User: The target is DivK, a bacterial response regulator involved in polar differentiation. Where does this antibody Fv sit on it?

Target: MIENKLVIAVVDDDSRLLESMEDLLESTGYMARCFSSPVSLLTRGLGGIDLVITDIGMPDINGFELREIVQEVRPDIPVFLITGRHEIADQERAQGITGFFRKPFDGQALLAAIGEALHKRRMEGGHEN

Starting design: VH: QITLKESGPTLVKPTQTLTLTCTFSGFSFSTSWVRISWIRQPPGKALEWLASIFFFDIKGNNPSLKSRLTVTKDTSKNQVVLTMTNMDPVDTATYYCARVPLSSEQKFSPDIWGQGTLVTVSS VL: DIQMTQSPSSLSTSVGDRVTITCRASQDISNKLAWYQQKPGKAPKLLIYAASSLESGVASRFSGSGSGTDFTFTISSLQPEDVATYFCQQRHNGTKTFGQGTKLEIK

Backbone model:
Amino acid sequence: MIENKLVIAVVDDDSRLLESMEDLLESTGYMARCFSSPVSLLTRGLGGIDLVITDIGMPDINGFELREIVQEVRPDIPVFLITGRHEIADQERAQGITGFFRKPFDGQALLAAIGEALHKRRMEGGHEN
Amino acid sequence: QITLKESGPTLVKPTQTLTLTCTFSGFSFSTSWVRISWIRQPPGKALEWLASIFFFDIKGNNPSLKSRLTVTKDTSKNQVVLTMTNMDPVDTATYYCARVPLSSEQKFSPDIWGQGTLVTVSS
Amino acid sequence: DIQMTQSPSSLSTSVGDRVTITCRASQDISNKLAWYQQKPGKAPKLLIYAASSLESGVASRFSGSGSGTDFTFTISSLQPEDVATYFCQQRHNGTKTFGQGTKLEIK
């Protein structure tokens, strides 16, 4: 039997962040799938993904817009937002969002939040769509 | 310029499958980062979202109707097709297709609608 | 799921009057609310998105306000062409629910 790891998609246009996130997530036992843009994630599709982590400040499709699309297509999976800048407008828009992190972020805090979100998803009987 | 038009049967018998086609023009599905949504309105009642499809061949569905709905696209023909199985008289409604733009201004609401097509389900 | 309670269900008033229509969501939907106008036999027309943003080409007499659970749509000075049914629509967390509408008539 092949063990099925939970799959975490990471979307950020910074390749060094993607490499760091891949290392962090895979050392914890997740499968990381890294995307340099929202377009590359959406082209691949959302099948088999259990959680999305996305940067906000991206060209063409920003992180808030990507979250809206994921919520329509796969409402069962959590979406975390990260930001590399402390823009007041983005922070006000993100108020009340539990999966919001500023760069540089605490990796242990991020992993704890991921674990909690995936646990809640499993307890709520996560949907496949 | 930008238009959407629904076409298909106007009368369907109970248990039959409904197939509707949305034909659009005046925008590119592949380069506009838009979605096409199907929405219906029973006579005298509120609008109800059915399903959406993106250029990326990913889809959203109304959970209460998901098992009955299929949405496909043919980008070469500028068409989106809705299929709804096991029709019942309560499904009598005007069926619309609409464009939902992707916007940095948080505009994720249908902005341009087809004229609608009334589908009556009766024996 | 998310219930939208729209009031009033109908309204009859005079040209030039201020019109106010409200929608209440059963839970916090932030600013994820749109307002539509629908005339008989026609498709809905988007007026307001993101609770308060006016759609391009829509007259400035239309406005929206609110956040969270309570939302208000206003026509500052009613015109004869504004006779229609008005709906709110929420889009929180991938769900989409429309209000049942307010039928607006002129005395």
């Amino acid at each position: 039997m092949i063990e099925n790891k939970l799959v975490i998609a990471v979307v950020d246009d910074d390749s060094r962040l993607l490499e760091s996130m891949e290392d962090l997530l895979e050392s914890t036992g997740y499968m990381a799938r890294c995307f340099s843009s929202p377009v590359s994630l959406l082209t691949r599709g959302l099948g088999g993904i259990d959680l999305v982590i996305t940067d906000i400040g991206m060209p063409d499709i920003n992180g808030f817009e990507l979250r809206e699309i994921v919520q329509e297509v796969r409402p069962d999976i959590p979406v975390f937002l990260i930001t590399g800048r402390h823009e007041i407008a983005d922070q006000e828009r993100a108020q009340g969002i539990t999966g919001f992190f500023r760069k540089p972020f605490d990796g242990q805090a991020l992993l704890a939040a991921i674990g909690e979100a995936l646990h809640k998803r499993r307890m709520e009987g996560g949907h496949e769509n | 310029q930008i238009t959407l038009k629904e076409s298909g049967p106007t009368l369907v018998k109970p248990t039959q499958t409904l197939t509707l086609t949305c034909t659009f023009s005046g925008f590119s599905f592949s380069t506009s980062w838009v979605r096409i949504s199907w929405i219906r309105q029973p006579p005298g009642k509120a609008l109800e979202w059915l399903a959406s499809i993106f250029f990326f061949d990913i889809k959203g569905n109304n959970p209460s109707l998901k098992s009955r709905l299929t949405v496909t696209k043919d980008t070469s023909k500028n068409q989106v097709v809705l299929t709804m199985t096991n029709m019942d008289p309560v499904d009598t409604a005007t069926y619309y297709c609409a464009r939902v733009p992707l916007s940095s201004e948080q505009k994720f609401s249908p902005d341009i609608w087809g004229q609608g097509t009334l589908v009556t389900v009766s024996s | 799921d998310i219930q939208m309670t729209q009031s009033p269900s109908s309204l009859s008033t005079s040209v030039g009057d201020r019109v106010t229509i409200t929608c209440r969501a059963s839970q916090d939907i932030s600013n994820k609310l749109a307002w539509y106008q629908q005339k008989p036999g026609k498709a809905p027309k988007l007026l307001i998105y993101a609770a308060s943003s006016l759609e391009s080409g829509v007259a400035s007499r239309f406005s929206g306000s609110g956040s969270g659970t309570d939302f208000t749509f206003t026509i500052s000075s009613l015109q004869p062409e504004d006779v229609a049914t008005y709906f709110c629509q929420q889009r929180h967390n991938g769900t989409k629910t429309f209000g049942q509408g307010t039928k607006l008539e002129i005395k």

Expert: It is modelled against helices and a neighbouring loop, where acidic side chains lie beside hydrophobic ones. All structures and outcomes here are computed, and none is confirmed by experiment. Numbering is sequential along each chain; antibody residues carry VH or VL, and the rest are DivK's.

User: The first round is VH N61F. What happens?

Expert: The asparagine only grazes E72. Replacing it is predicted to be neutral, so the starting design remains the baseline. The phenylalanine finds no lasting contact.

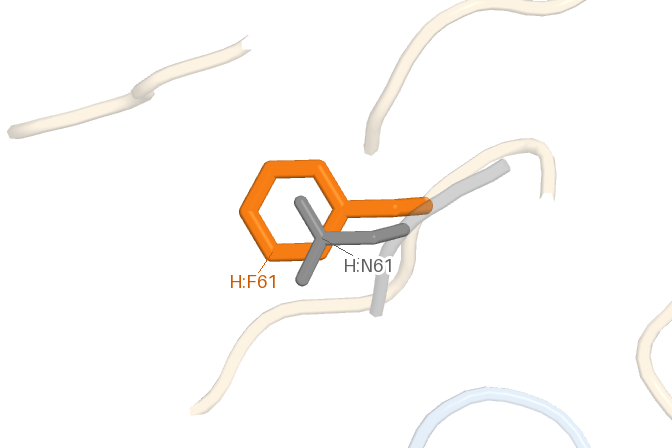
VH N61F, with the old side chain gray and the new one orange; target residues, blue in close-ups, are too distant to appear. Here and below, any dashes link polar atoms that lie close in one sampled model; some don't hold up in repeat predictions, and the text doesn't count them.

User: What about VH E105G, in CDR-H3?

Expert: The glutamate has no stable partner on DivK. The variant is a better predicted binder and becomes the baseline. Glycine has no partner either, so contacts don't explain the gain, though removing negative charge near an acidic surface may contribute.

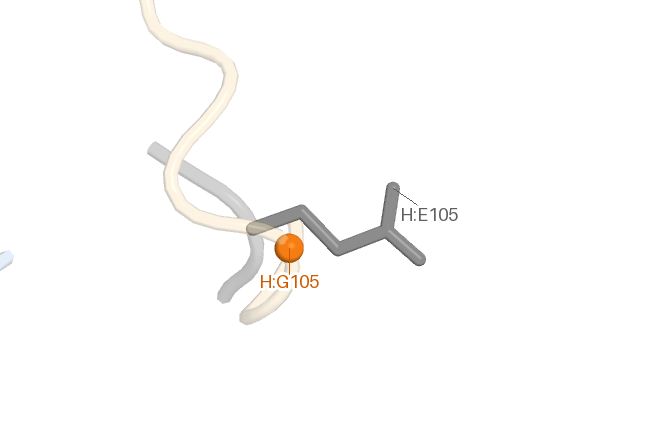
VH E105G, with no target residue near enough to draw.

User: And VH W33R, VH F54Y and VH S103N together?

Expert: The CDR-H1 tryptophan rests on V39 and I61, the CDR-H2 phenylalanine lies against I69, E72 and V73, and the serine brushes E65. The set is expected to help and is carried forward. Arginine forms a salt bridge with E65 and a hydrogen bond to the D60 backbone. Tyrosine keeps the ring's contacts and adds a hydrogen bond to E72, while asparagine skims D60 and E65. Polar partners probably suit these acids, but no single change can be credited.

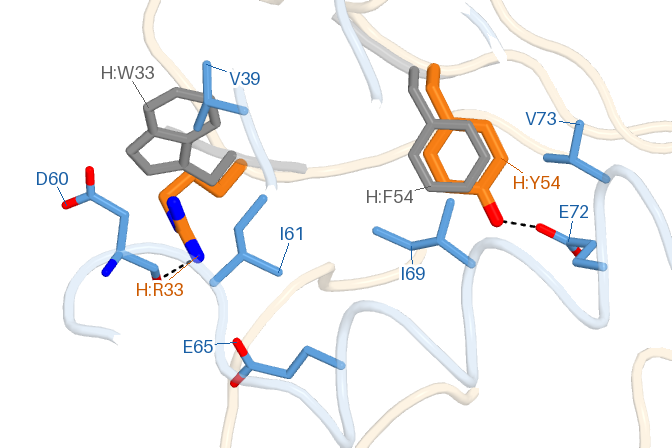
VH F54Y and VH W33R with DivK V39, D60, I61, E65, I69, E72 and V73.

User: How does VH Y54W fare?

Expert: The tyrosine touches I69, E72 and V73, and hydrogen-bonds to E72. Tryptophan is predicted to be deleterious, so tyrosine stays. The larger ring retains only I69, and the lost contacts likely outweigh new ones from VH R33 to D60 and VH N103 to E65.

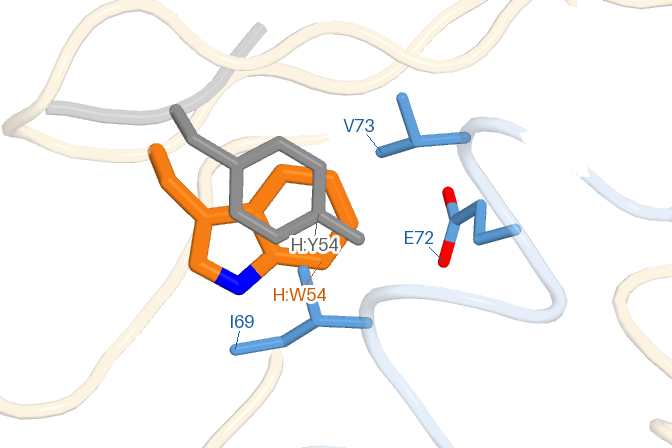
VH Y54W beside DivK I69, E72 and V73.

User: What does VH R35K do?

Expert: This CDR-H1 arginine leans on E72 and pairs with its charge. Lysine gives a better predicted binder and joins the baseline. It keeps the salt bridge, while VH R33 gains packing against D60, VH N103 hydrogen-bonds to D60, and the VH G105 backbone bonds to E65. The slimmer cation may let nearby loops settle closer.

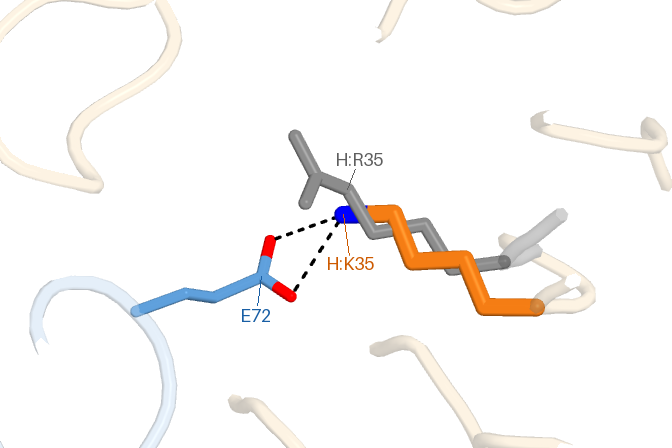
VH R35K beside DivK E72.

User: And VH I58L?

Expert: The isoleucine, in CDR-H2, contacts V73. The change is predicted to be beneficial and is kept. Leucine reaches L42 and L46 as well as V73, suggesting that branching farther from the backbone fits this hydrophobic patch.

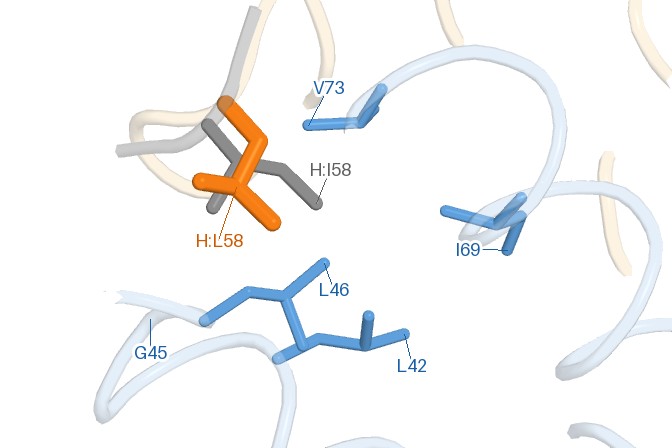
VH I58L among DivK L42, G45, L46, I69 and V73.

User: What about VH K35H, VH G60A and VL R91H?

Expert: The lysine forms a salt bridge with E72, which the glycine grazes, and the CDR-L3 arginine forms one with E68. This variant is a far poorer predicted binder and is dropped. VH H35 hardly reaches E72, although VH A60 now rests against it, and VL H91 makes just a hydrogen bond to E68. The bonds from VH N103 and VH G105 also disappear. Histidine is short and mostly uncharged, so losing both salt bridges is a plausible cause.

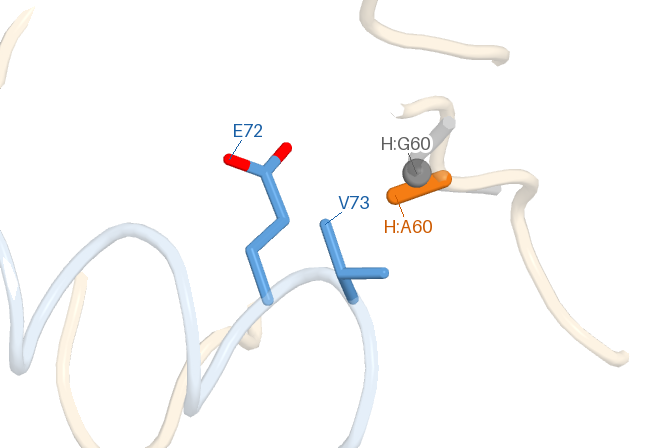
VH G60A beside DivK E72 and V73.

User: How does VH S104L compare?

Expert: The serine sits at the edge of contact with E65. The change is expected to make little difference, and the baseline stands. Leucine is just as peripheral.

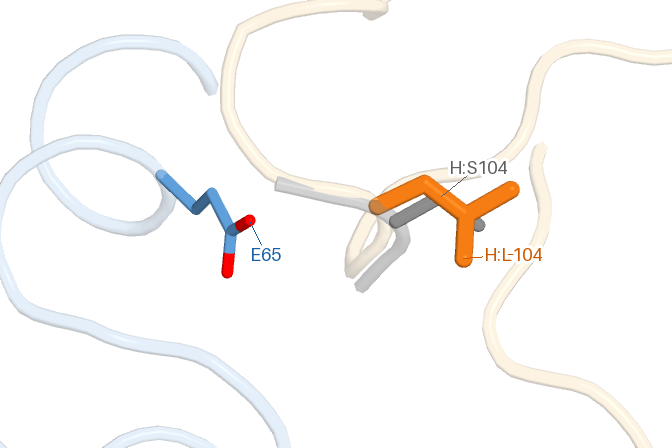
VH S104L near DivK E65.

User: This round combines VH F55M, VH F56W, VH L58I and VL G94M. What follows?

Expert: VH F55 touches I61, VH F56 touches L42 and I69, and VH L58 covers L42, L46 and V73; VL G94 skims Q71 and E72. The combination is predicted to be neutral and is not kept. VH M55 loses contact, VH W56 meets L42, T43 and I61, and VH I58 gives up L46. VL M94 reaches P75, while VL N93 loses its hydrogen bond to Q71. Gains and losses may cancel.

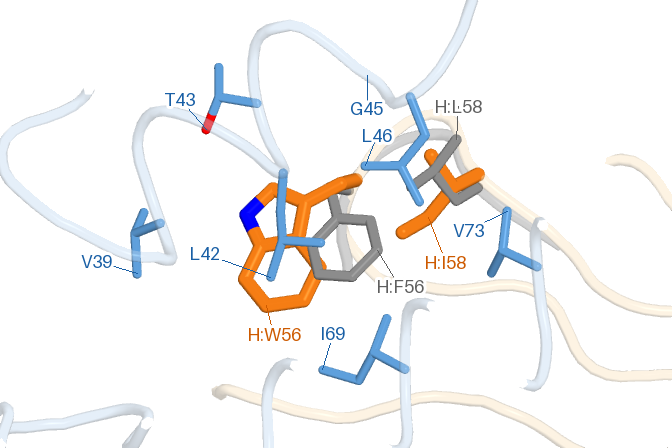
VH F56W and VH L58I with DivK residues including L42, T43, L46, I69 and V73.

User: And VH K35Y?

Expert: The lysine pairs with E72. Tyrosine is expected to hurt badly, so lysine remains. The ring scarcely meets E72, and the hydrogen bonds from VH N103 and VH G105 vanish. This position seems to need a flexible, positively charged side chain.

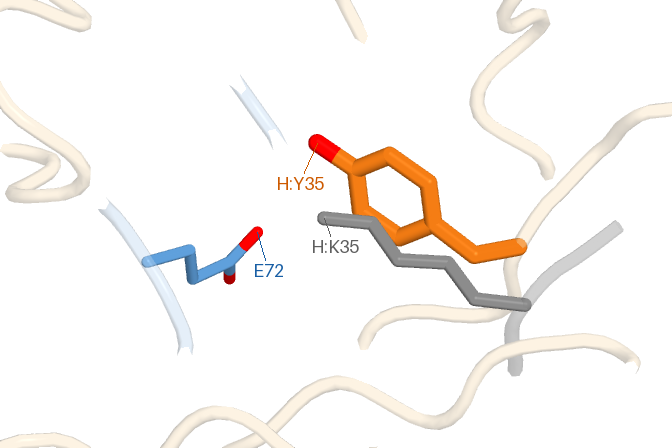
VH K35Y beside DivK E72.

User: What happens with VH G105H?

Expert: The glycine hydrogen-bonds to E65 through its backbone. Histidine gives a comparable predicted binder, leaving the baseline unchanged. The bond survives, presumably because it needs no particular side chain, and VH Q106 picks up F64.

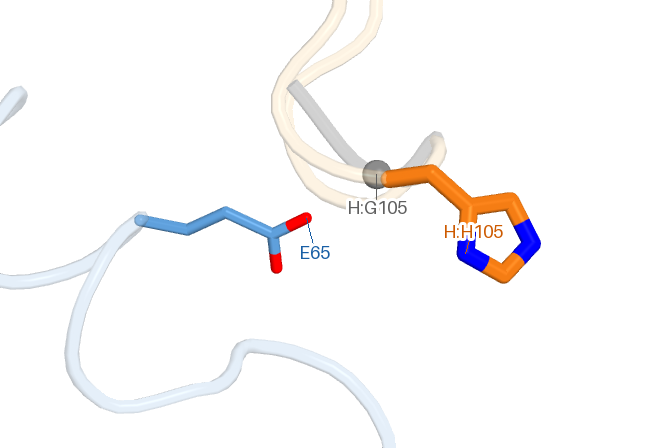
VH G105H beside DivK E65.

User: What about VL K96A?

Expert: This CDR-L3 lysine also forms a salt bridge with E72. The change is predicted to be deleterious and is set aside. Alanine, short and uncharged, makes no lasting contact, so the missing charge pair is the likely cost.

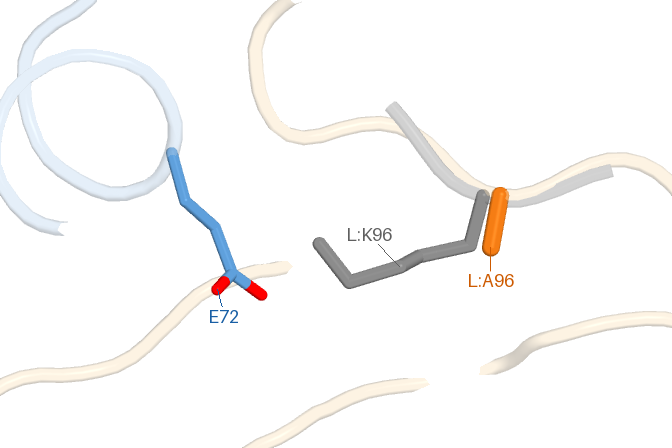
VL K96A near DivK E72.

User: And VH N103E?

Expert: The asparagine hydrogen-bonds to D60. Glutamate makes a poorer predicted binder, so asparagine stays. A negative charge now sits near D60, probably replacing attraction with repulsion.

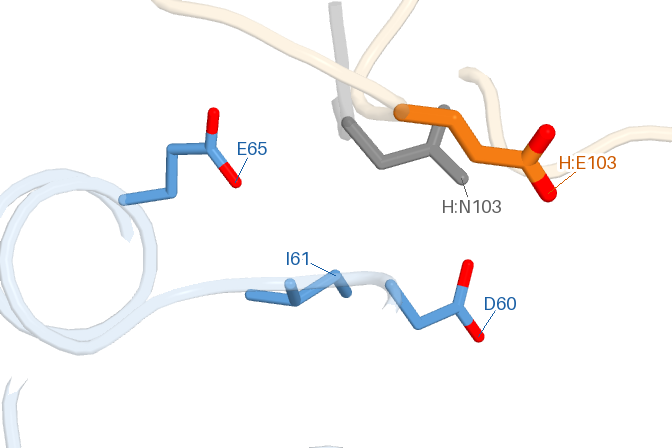
VH N103E with DivK D60, I61 and E65.

User: How do VH S104D, VH G105R and VL G94A fare together?

Expert: VH S104 brushes E65, the VH G105 backbone bonds to it, and VL G94 lightly touches Q71 and E72. The set is expected to hurt and is discarded. Aspartate and arginine only graze E65, and alanine has no stable contact. The backbone bond goes, as does the bond from VL N93 to Q71. Those losses may outweigh the new packing of VH Q106 against F64 and E65, but the changes cannot be separated.

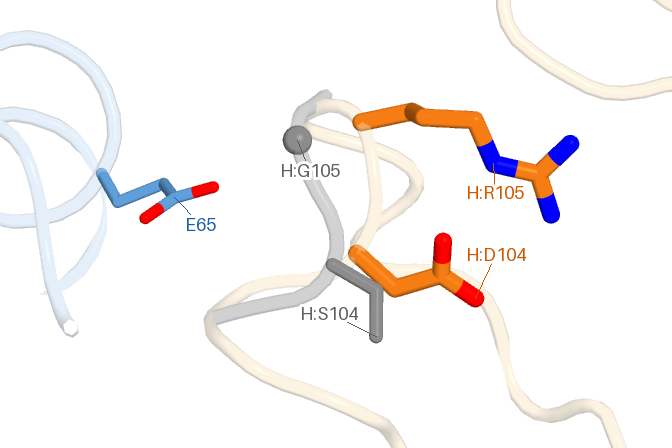
VH G105R and VH S104D near DivK E65.

User: What does VH Y54K do?

Expert: The tyrosine spans I69, E72 and V73, with a hydrogen bond to E72. Lysine is predicted to be strongly deleterious, and the baseline holds. The complex cannot be placed reliably, so no new contacts can be described. Positive charge near E72 apparently cannot substitute for the ring.

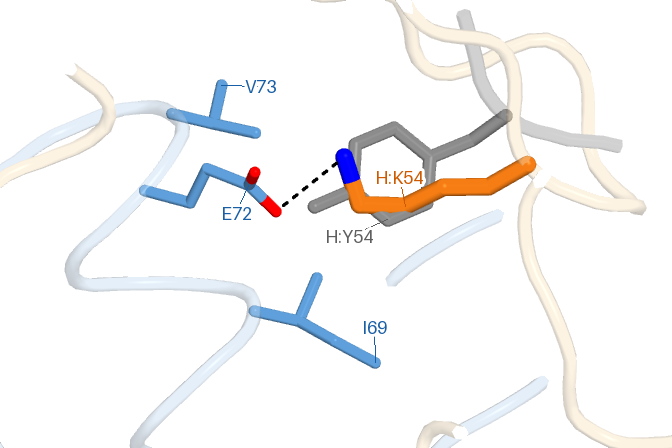
VH Y54K with DivK I69, E72 and V73.

User: What about VH R33T, VH Y54W, VH N103E and VH F108L?

Expert: In the baseline, the arginine forms a salt bridge with D60 and the asparagine hydrogen-bonds to it. The tyrosine covers I69, E72 and V73, and the phenylalanine covers E65, E68 and I69. The result is a much poorer predicted binder and is not retained. Threonine touches I61, tryptophan loses V73 and the E72 hydrogen bond, glutamate merely skims E65, and leucine keeps only E68. VH Y54W and VH N103E are each expected to hurt alone, so both probably contribute.

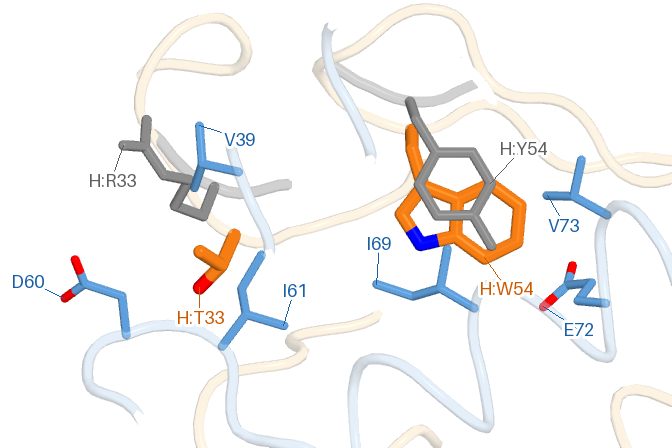
VH Y54W and VH R33T with DivK V39, D60, I61, I69, E72 and V73.

User: And VH K59L, VH G60L, VH S104K and VL N93L?

Expert: The VH residues graze V73, E72 and E65 respectively, while VL N93 rests on Q71 and hydrogen-bonds to it. Together the changes are predicted to be beneficial, and they enter the baseline. VH L59 has no lasting contact, VH L60 and VH K104 remain marginal, and VL L93 lies against Q71 without the bond. Elsewhere, VH R33 gains I61, VH L102 gains I69, and VH N103 bonds to the D60 backbone. VH W49 loses its packing against E72, and VH Y54 against I69 and E72. The interface may settle differently, but the contacts single out no cause.

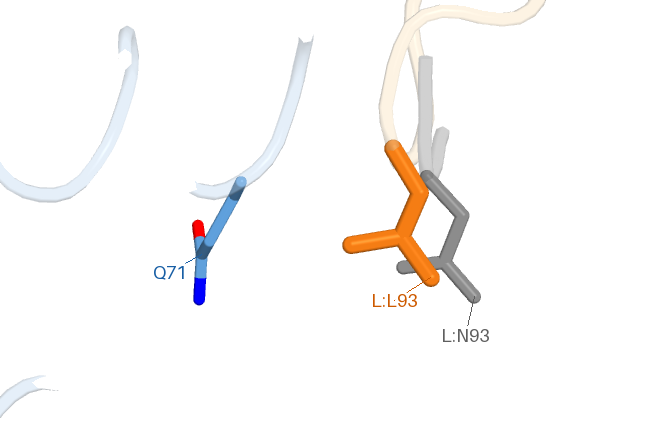
VL N93L beside DivK Q71, with the old binder laid onto the new pose.

User: Which design is best overall?

Expert: That latest baseline, a far better predicted binder than the start. It carries VH W33R, VH R35K, VH F54Y, VH I58L, VH K59L, VH G60L, VH S103N, VH S104K, VH E105G and VL N93L.

Final design: VH: QITLKESGPTLVKPTQTLTLTCTFSGFSFSTSRVKISWIRQPPGKALEWLASIYFFDLLLNNPSLKSRLTVTKDTSKNQVVLTMTNMDPVDTATYYCARVPLNKGQKFSPDIWGQGTLVTVSS VL: DIQMTQSPSSLSTSVGDRVTITCRASQDISNKLAWYQQKPGKAPKLLIYAASSLESGVASRFSGSGSGTDFTFTISSLQPEDVATYFCQQRHLGTKTFGQGTKLEIK

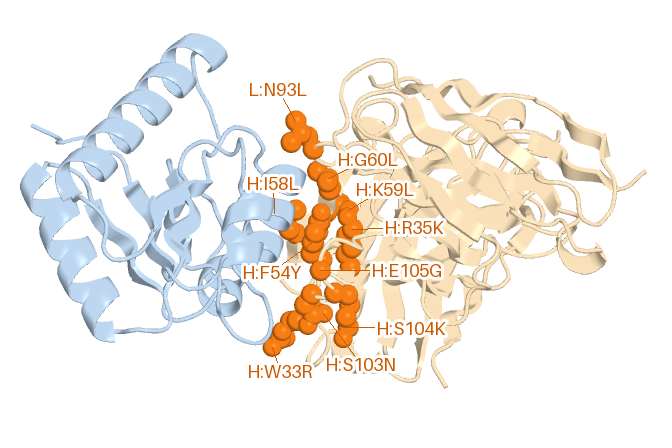
The final complex, with DivK pale blue, the antibody pale orange and side chains that differ from the start as orange spheres.

User: What does DivK want from a binder?

Expert: The predictions favor positive charges facing its acids: VH R33 at D60, VH K35 at E72, and VL K32 and VL R91 at E68. They also prefer VL K96 to alanine, although its salt bridge is not among the final contacts. Hydrogen bonds come from VH Y54 to E72, VH N103 to D60 and the VH G105 backbone to E65.

For the hydrophobic surface of V39, L42, I61, I69 and V73, they favor aromatic or aliphatic partners, supplied by VH F55, VH F56, VH L58, VH L102 and VH F108. VH positions 61, 104 and 105 tolerate some variety.

They disfavor a ring at VH position 35, tryptophan or lysine in place of VH Y54, and glutamate at VH positions 103 or 105, near the target's own negative charges.